# Fitting a minibinder to 8-oxo-dGTP diphosphatase

The binder covers a surface of 8-oxo-dGTP diphosphatase from Bacillota where β-strands meet a helix and the C-terminal tail. Hydrophobic side chains make up much of this patch, with charged and polar groups around them. All structures and binding outcomes described here come from computation rather than measurement.

Target sequence: MKKIKVVCGVLVQDEKVLIAQRATGDSIGKFEFPGGKVEIGESNEEALIREFKEELDIDLISVIFLEKSVDHQAGKEIELYCFLCFADQKPEKCIVHSQLVWTTPEHIYDYDFFESDRGLVQKLMEVWPCMKKPMKSKF

Starting binder, 63 residues: MTRDEKSLVRFAREYRALIYFIKNSDGEGRRTNLREFDELLRRFPRDSRELKRRMRETGGPLQ

A model of the two together, with the target as the first chain:
């Protein structure tokens, strides 16, 4: 059984998340969370940091594991590892994507976003309210 | 917003997300986020010390 590991990241800034429009391939025009395949010798976190530098030219400062999903197709096992991501830089250039969009989790599907990611978006929506609490309520 | 207020906002956001997933997940995801929680406390030493102080005084959650 061939195993393929893929990572993606939900970049959180200013009470929004980043989604990006695919510029090439069979799913051109679909929106996604940025990411890519884990290369030999990389951890999931290392791969995510590398992909965000390559695709968005930003340096992630932290990641939080959000969800794992496994898809099984034609003798292949595809493991997707998804993370919340944080950085002080804001992505400003489309390097590999045709469009970068900042949205809120409840509006992600106002865009042509991958339906296979609905479980991930649902998990994001579960944690979102507690991340938005006013600073005073934390203490 | 001051630098100290920005630091606290970043700490609180990540802290709350990590606590949520540690409480509501199991297995490898939980273990990964326990490691990330440890790293968060090292990255925000003032906020970490304040959290530890409050936990010693109350024996419970910060709220």
């Amino acid at each position: 059984m061939k195993k393929i590991k893929v990572v993606c990241g939900v970049l959180v800034q200013d009470e929004k998340v980043l989604i990006a429009q695919r510029a090439t391939g069979d799913s051109i025009g679909k929106f996604e969370f940025p990411g890519g395949k884990v290369e030999i010798g990389e951890s999931n976190e290392e791969a995510l940091i590398r992909e965000f530098k390559e695709e968005l030219d930003i340096d992630l400062i932290s990641v939080i594991f959000l969800e794992k999903s496994v898809d099984h197709q034609a003798g292949k096992e595809i493991e997707l590892y998804c993370f919340l991501c944080f950085a002080d830089q804001k992505p400003e250039k489309c390097i590999v994507h045709s469009q970068l969009v900042w949205t809120t989790p409840e509006h992600i599907y106002d865009y042509d976003f991958f339906e296979s990611d609905r479980g991930l978006v649902q998990k994001l929506m579960e944690v979102w309210p507690c991340m938005k609490k006013p600073m005073k309520s934390k203490f | 917003m001051t630098r100290d207020e920005k630091s606290l906002v970043r700490f609180a956001r990540e802290y709350r997300a990590l606590i949520y997933f540690i409480k509501n997940s199991d297995g490898e995801g939980r273990r990964t986020n326990l490691r990330e929680f440890d790293e968060l406390l090292r990255r925000f030493p003032r906020d970490s010390r304040e959290l530890k102080r409050r936990m010693r005084e109350t024996g419970g959650p910060l709220q």

At the start, the binder's first helix spans the target's strands, helix and tail. Its second helix lies against target Phe65, and its third reaches target Phe139. Each trial mutates the template, meaning the best design so far, and is compared with it.

## The strands and the neighbouring helix

Trial 1 changes binder glutamate 14 to phenylalanine and asparagine 33 to glutamate. The predicted effect is strongly negative. In the template, Glu14 hydrogen-bonds to target Ser62, and Asn33 to the backbone of target Phe65. The variant cannot be placed reliably on the target, so disruption of these bonds is only a plausible explanation.

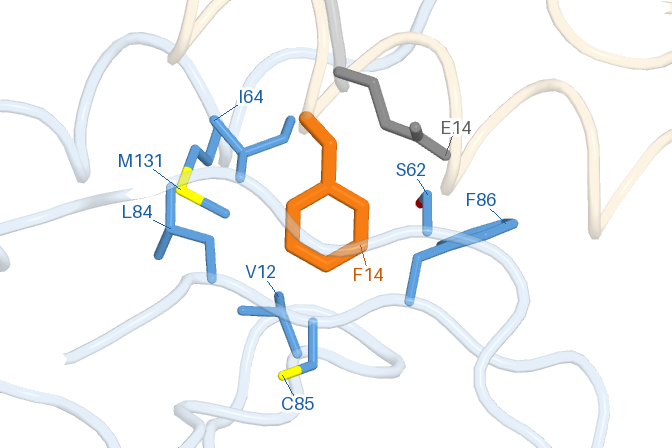
Glutamate 14 to phenylalanine, with the old side chain gray, the new one orange, and target residues including Ser62, Ile64 and Phe86 blue. The close-ups each come from a single predicted structure, whose polar contacts are dashed; the discussion ignores those that don't recur across predictions.

Trial 2 combines arginine 10 to glutamate, glutamate 14 to aspartate and arginine 16 to tyrosine, with a strongly negative predicted effect. The template's Arg10 forms a salt bridge with target Asp88, and its Arg16 bonds to the backbone of target Lys133 and Pro134. No dependable binding arrangement emerges. Charge reversal, a shorter reach at position 14 and lost hydrogen-bond donors could all contribute.

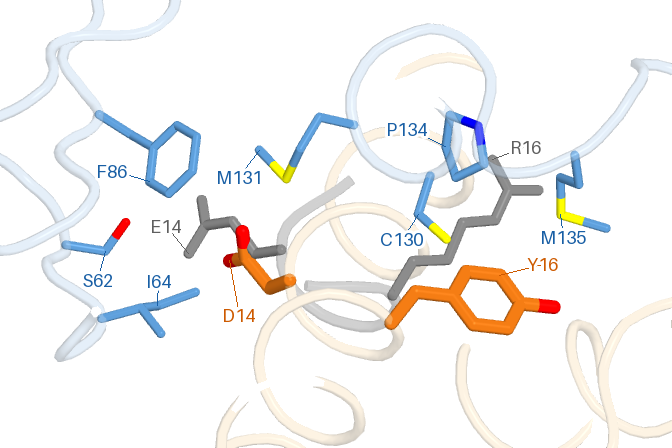
Arginine 16 to tyrosine and glutamate 14 to aspartate, with target Ser62, Phe86, Cys130 and Pro134.

In trial 3, leucine 62 to aspartate has an essentially neutral predicted effect. Neither side chain at this binder loop position keeps contact with the target, which probably explains the tolerance. The starting design remains the template.

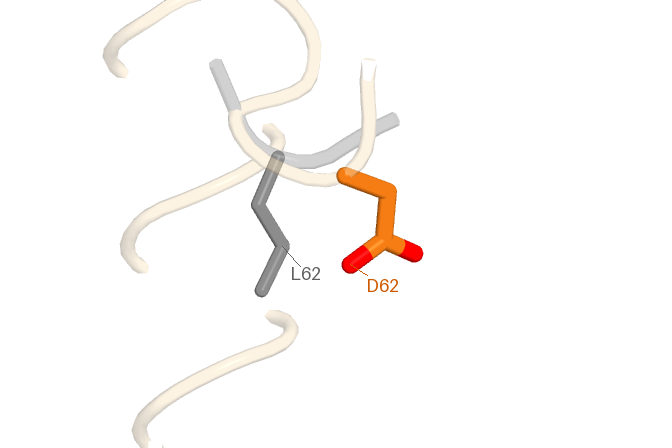
Leucine 62 to aspartate, with the old binder laid onto the new pose and no target residue near enough to draw.

Trial 4 changes glutamate 36 to leucine in the second helix, and the predicted effect is positive. Binder Glu36 sits near target Glu45, another negative charge, whereas Leu36 rests against target Val63 and Ile64. The gain likely comes from exchanging repulsion for hydrophobic contact. Binder Arg43 and Phe44 also engage target Ile61, although Arg16 loses its bond to target Pro134. Leu36 is carried forward.

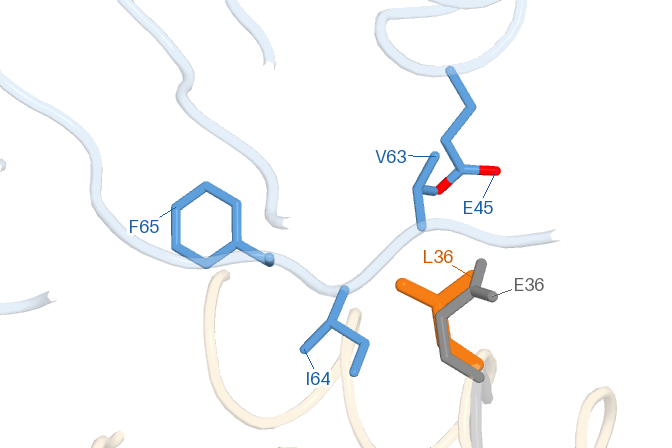
Glutamate 36 to leucine, with target Glu45, Val63, Ile64 and Phe65.

Trial 5 brings together glutamate 14 to arginine, tyrosine 20 to arginine and arginine 43 to alanine. Their predicted effect is strongly negative. In the template, Tyr20 hydrogen-bonds to target Glu126 and covers target Val127, while Glu14 and Arg43 bond to the target's strands. Disturbing three attachment points may be too much, but the variant's placement is too uncertain to show which matters most.

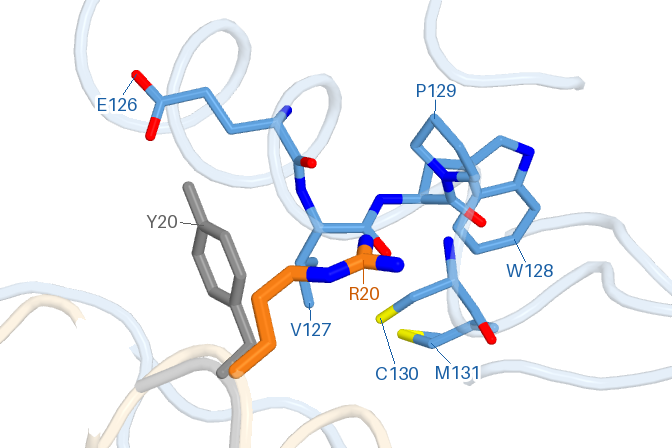
Tyrosine 20 to arginine, with the variant laid onto the earlier pose beside target Glu126, Val127 and Cys130.

## The tail and the central patch

For trial 6, the mutations are valine 9 to tyrosine, threonine 32 to methionine and arginine 54 to isoleucine. The predicted effect is negative. Binder Met32 extends beyond target Phe65 to Tyr81 and Phe83, but Tyr9 finds no lasting partner and Ile54 gives up target Phe139. Binder Arg16 and Ala17 also lose target Lys133 and Met131, respectively. Losses around the tail seem to outweigh the added contact.

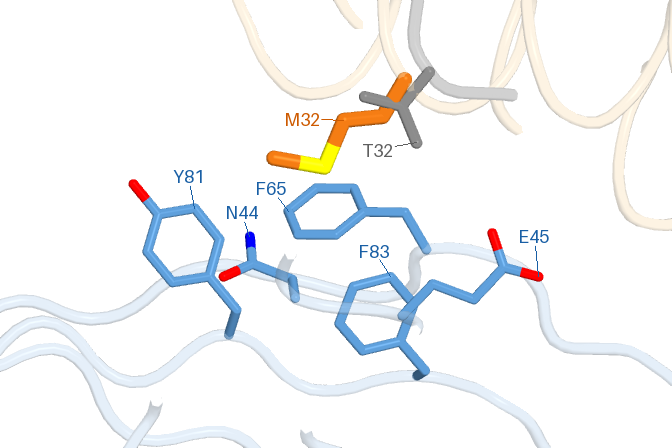
Threonine 32 to methionine, with target Phe65, Tyr81 and Phe83.

Trial 7 changes valine 9 to glutamate, glutamate 14 to glutamine and glycine 60 to glutamate. Here the predicted effect is strongly positive. Binder Gln14 keeps the hydrogen bond to target Ser62 and the packing against Ile64 and Phe86. A neutral amide should cost less to bury there than a carboxylate, although no variant tests this mutation alone. Binder Glu9 approaches the like charge of target Glu15, and Glu60 makes no persistent contact. All three mutations enter the template.

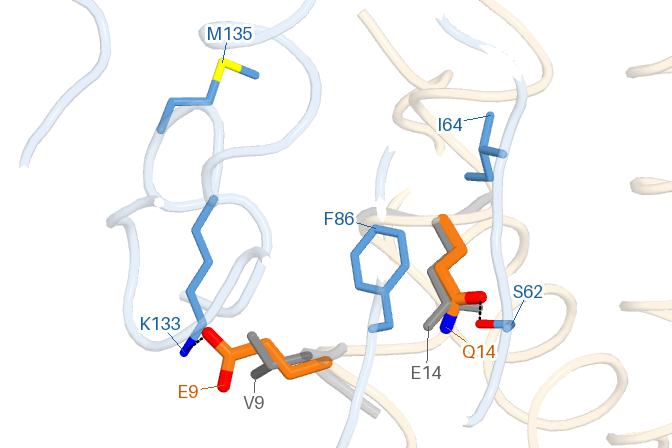
Glutamate 14 to glutamine and valine 9 to glutamate, with target Ser62, Ile64, Phe86, Lys133 and Met135.

In trial 8, glutamate 9 to glutamine, tyrosine 20 to glutamate and asparagine 33 to phenylalanine have a strongly negative predicted effect. The binder adopts a different pose, with Glu20 grazing target Met135, Phe33 lying on target Val127 and Gln9 free of lasting contact. Losing the hydrogen bonds to target Glu126 and Phe65 may release the original arrangement.

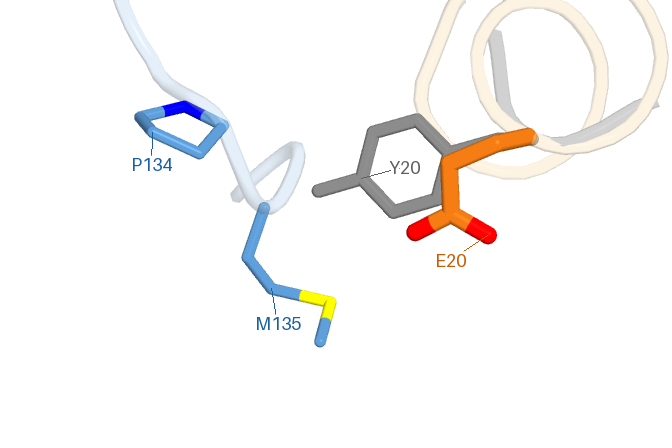
Tyrosine 20 to glutamate, with the old binder laid onto the new pose beside target Pro134 and Met135.

Trial 9 pairs glutamate 9 to valine with lysine 52 to isoleucine, and the predicted effect is negative. Neither new side chain holds on to the target. The like-charge pairing with target Glu15 disappears and binder Glu57 gains a salt bridge to target Lys138, so the contacts do not explain the decline.

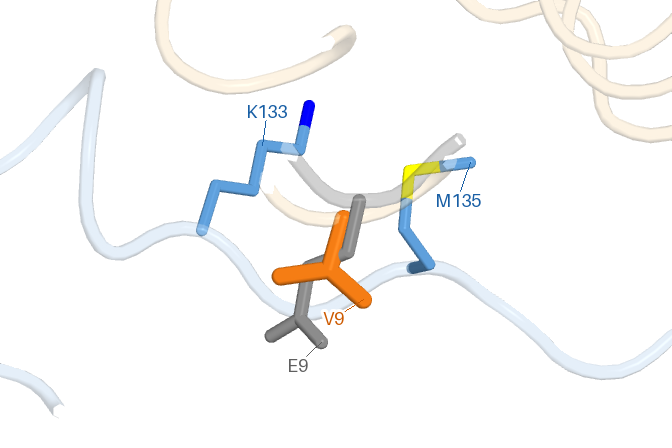
Glutamate 9 to valine, with target Lys133 and Met135.

Trial 10 pairs glutamate 9 to valine with phenylalanine 21 to leucine. The predicted effect is positive. Binder Leu21 keeps the ring's contacts with target Leu66 and Val127 but drops those with Ile64 and Lys123. Binder Val9 brushes target Met135, and Glu60 gains a salt bridge to target Lys133. Since trial 9 shares the valine, a better fit for leucine between strand and helix is plausible, though unproven. Both mutations are carried forward.

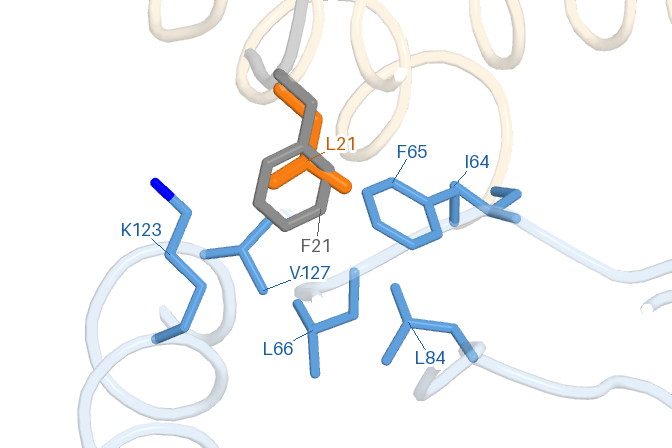
Phenylalanine 21 to leucine, with target Ile64, Leu66, Lys123 and Val127.

## The target's exposed backbone

Trial 11 changes asparagine 24 to lysine, asparagine 33 to glutamine and glutamate 57 to phenylalanine, for a strongly negative predicted effect. Binder Gln33 preserves the backbone bond to target Phe65, and Phe57 meets target Lys138. However, binder Lys24 brings positive charge near target Lys123, and the salt bridge from Glu60 to target Lys133 disappears. Either could contribute, as could the longer amide at position 33.

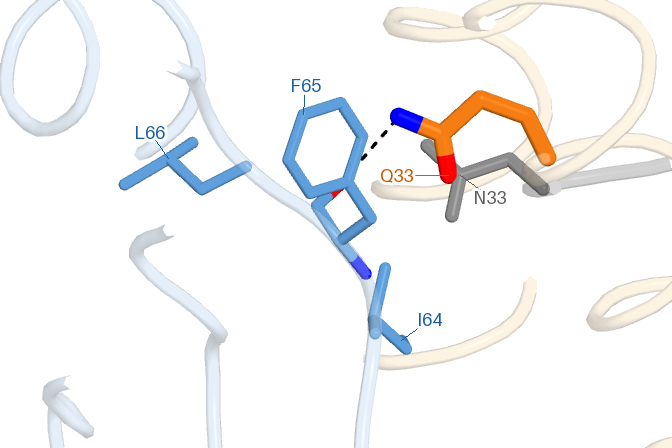
Asparagine 33 to glutamine, with target Ile64, Phe65 and Leu66.

Asparagine 33 to tyrosine is the only mutation in trial 12, and its predicted effect is negative. The bond to target Phe65 survives, but binder Leu21, Arg35 and Leu36 lose their contacts with target Leu66, Glu45 and Ile64, respectively. The bulky ring may keep its own interaction at the cost of shifting its neighbours.

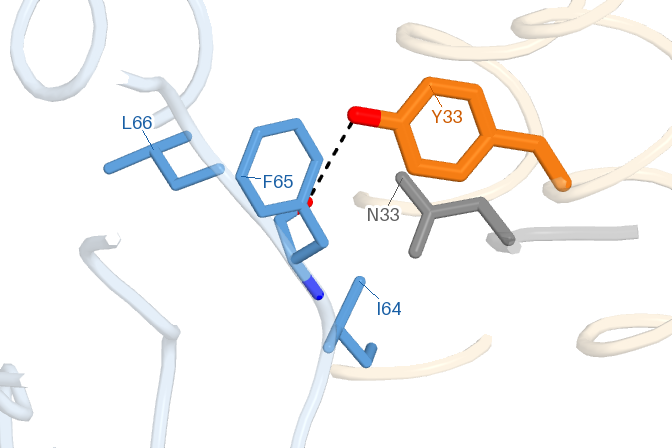
Asparagine 33 to tyrosine, with target Ile64, Phe65 and Leu66.

Trial 13 alters the first helix with leucine 8 to phenylalanine, arginine 10 to tyrosine and arginine 16 to isoleucine. The predicted effect is negative. Binder Phe8 loses target Met135, and Tyr10 still touches target Phe86 but cannot form the salt bridge with Asp88. Binder Ile16 contacts target Cys130 and Met135 without bonding to the Lys133 backbone. Packing alone apparently does not replace the arginines' polar interactions.

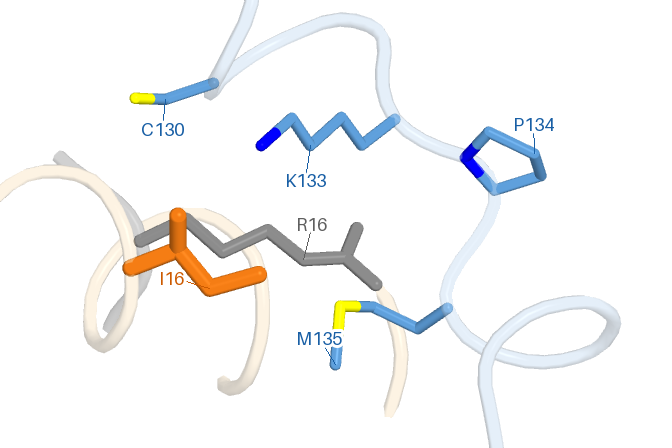
Arginine 16 to isoleucine, with target Cys130, Lys133, Pro134 and Met135.

## The rim and the strand face

In trial 14, tyrosine 20 to histidine is predicted to be roughly neutral. The smaller ring stays against target Val127 and Cys130 while losing contact with Glu126, including the hydrogen bond. This suggests that ring packing matters more here than that bond. The template keeps Tyr20.

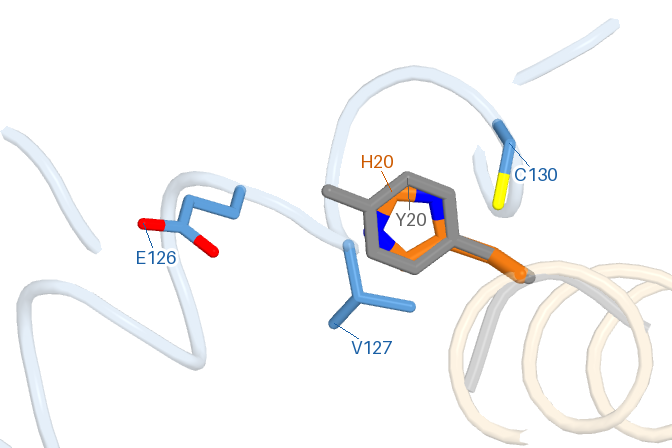
Tyrosine 20 to histidine, with target Glu126, Val127 and Cys130.

Trial 15 changes phenylalanine 44 to isoleucine, with a strongly negative predicted effect. This binder loop residue only skims target Ile61, and isoleucine makes no regular contact. The salt bridge from binder Glu60 to target Lys133 is also lost, but the contacts hardly account for so large a decline. Phe44 may help support the binder's own fold.

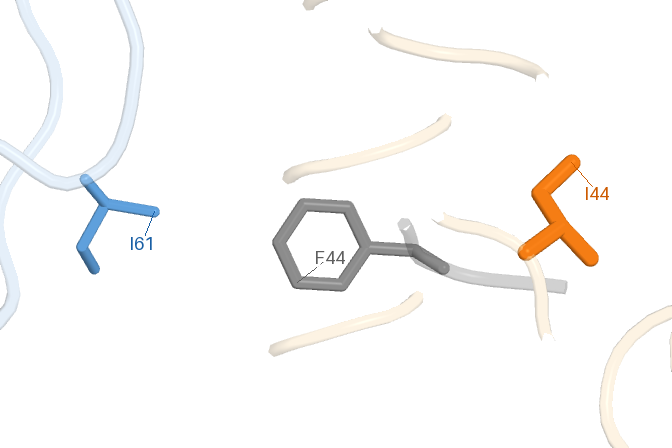
Phenylalanine 44 to isoleucine, with target Ile61.

Trial 16 changes arginine 10 to lysine and arginine 43 to lysine. The predicted effect is about neutral. Binder Lys10 retains the salt bridge to target Asp88, though not the packing against Phe86, and Lys43 retains the backbone bond to target Ile61. A long, positively charged donor seems sufficient at both positions. The template is unchanged.

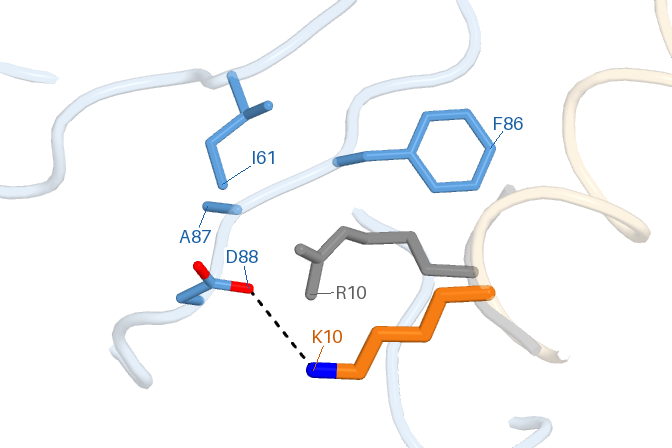
Arginine 10 to lysine, with target Ile61, Phe86, Ala87 and Asp88.

Alanine 12 to methionine, glutamine 14 to phenylalanine and arginine 43 to valine make up trial 17, whose predicted effect is strongly negative. Binder Met12 still contacts target Met135, and Phe14 spreads across the target's strands, reaching Leu84 and Cys85. Yet the hydrogen bonds to target Ser62 and Ile61 are gone. Broader hydrophobic contact may be poor compensation for leaving polar groups without partners.

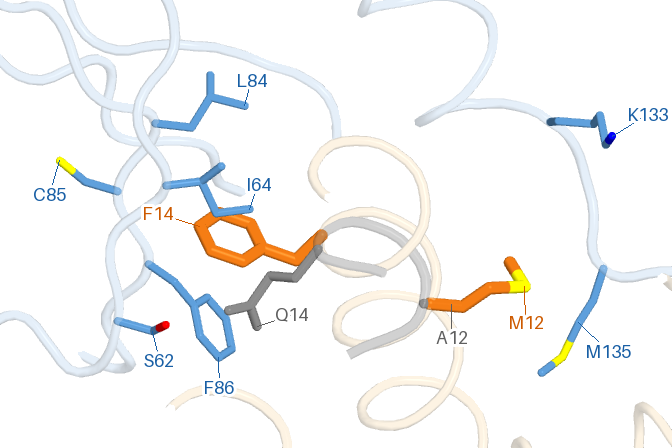
Glutamine 14 to phenylalanine and alanine 12 to methionine, with target Ser62, Ile64, Phe86 and Met135.

Trial 18 combines alanine 12 to tyrosine with glutamate 50 to tyrosine, and the predicted effect is negative. Binder Tyr12 reaches target Lys138 as well as Met135, while Tyr50 just grazes target Phe139. Binder Arg16 and Glu60 lose their polar links to target Lys133, and Leu51 loses target Met135. The added bulk may displace the tail.

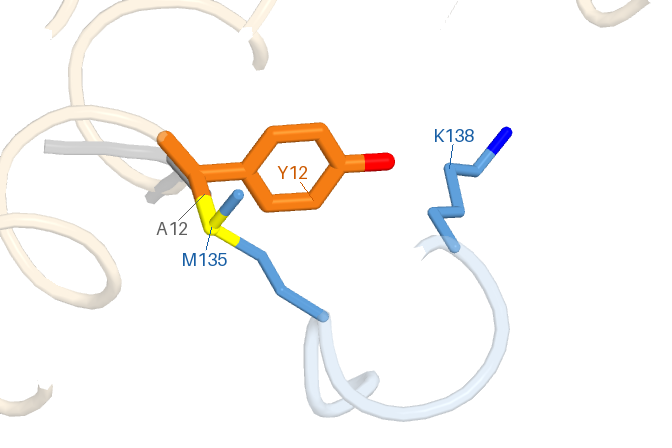
Alanine 12 to tyrosine, with target Met135 and Lys138.

## The whole interface

The best design is the template from trial 10, whose predicted binding ranks far above that of the start. It carries glutamate 14 to glutamine, phenylalanine 21 to leucine, glutamate 36 to leucine and glycine 60 to glutamate.

Final binder: MTRDEKSLVRFARQYRALIYLIKNSDGEGRRTNLRLFDELLRRFPRDSRELKRRMRETGEPLQ

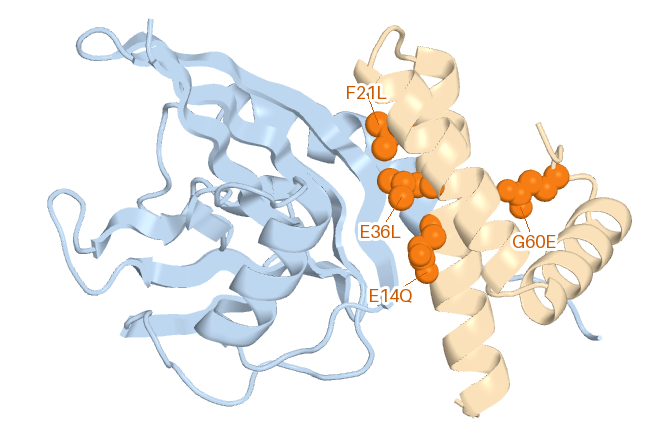
The final complex, with the target pale blue, the binder pale orange and the side chains that differ from the start as orange spheres.

For this target, the predictions favor a hydrophobic centre of moderately sized side chains. Binder Leu18 and Leu36 cover target Ile64, Leu21 spans target Leu66 and Val127, and Ala17 meets target Met131. At binder position 20, either tyrosine or histidine supplies a ring against the target's helix.

Around this centre, they favor specific polar partners: glutamine at binder position 14 for target Ser62, asparagine at 33 for the target's Phe65 backbone, and arginine or lysine at 10 and 43 for target Asp88 and the Ile61 backbone. In the best model, binder Arg16 and Glu60 hold target Lys133, while Leu8, Ala12, Leu51 and Arg54 surround target Met135.

The predictions argue against an acid at binder position 36, a bulky tyrosine at 33 and exchanging Phe44 for isoleucine. With less certainty, because the mutations come in groups, they also disfavor a charge or large ring at 14, a charged side chain in place of the ring at 20, and extra bulk beside the tail. Overall, they favor added packing only when the existing polar attachments largely survive.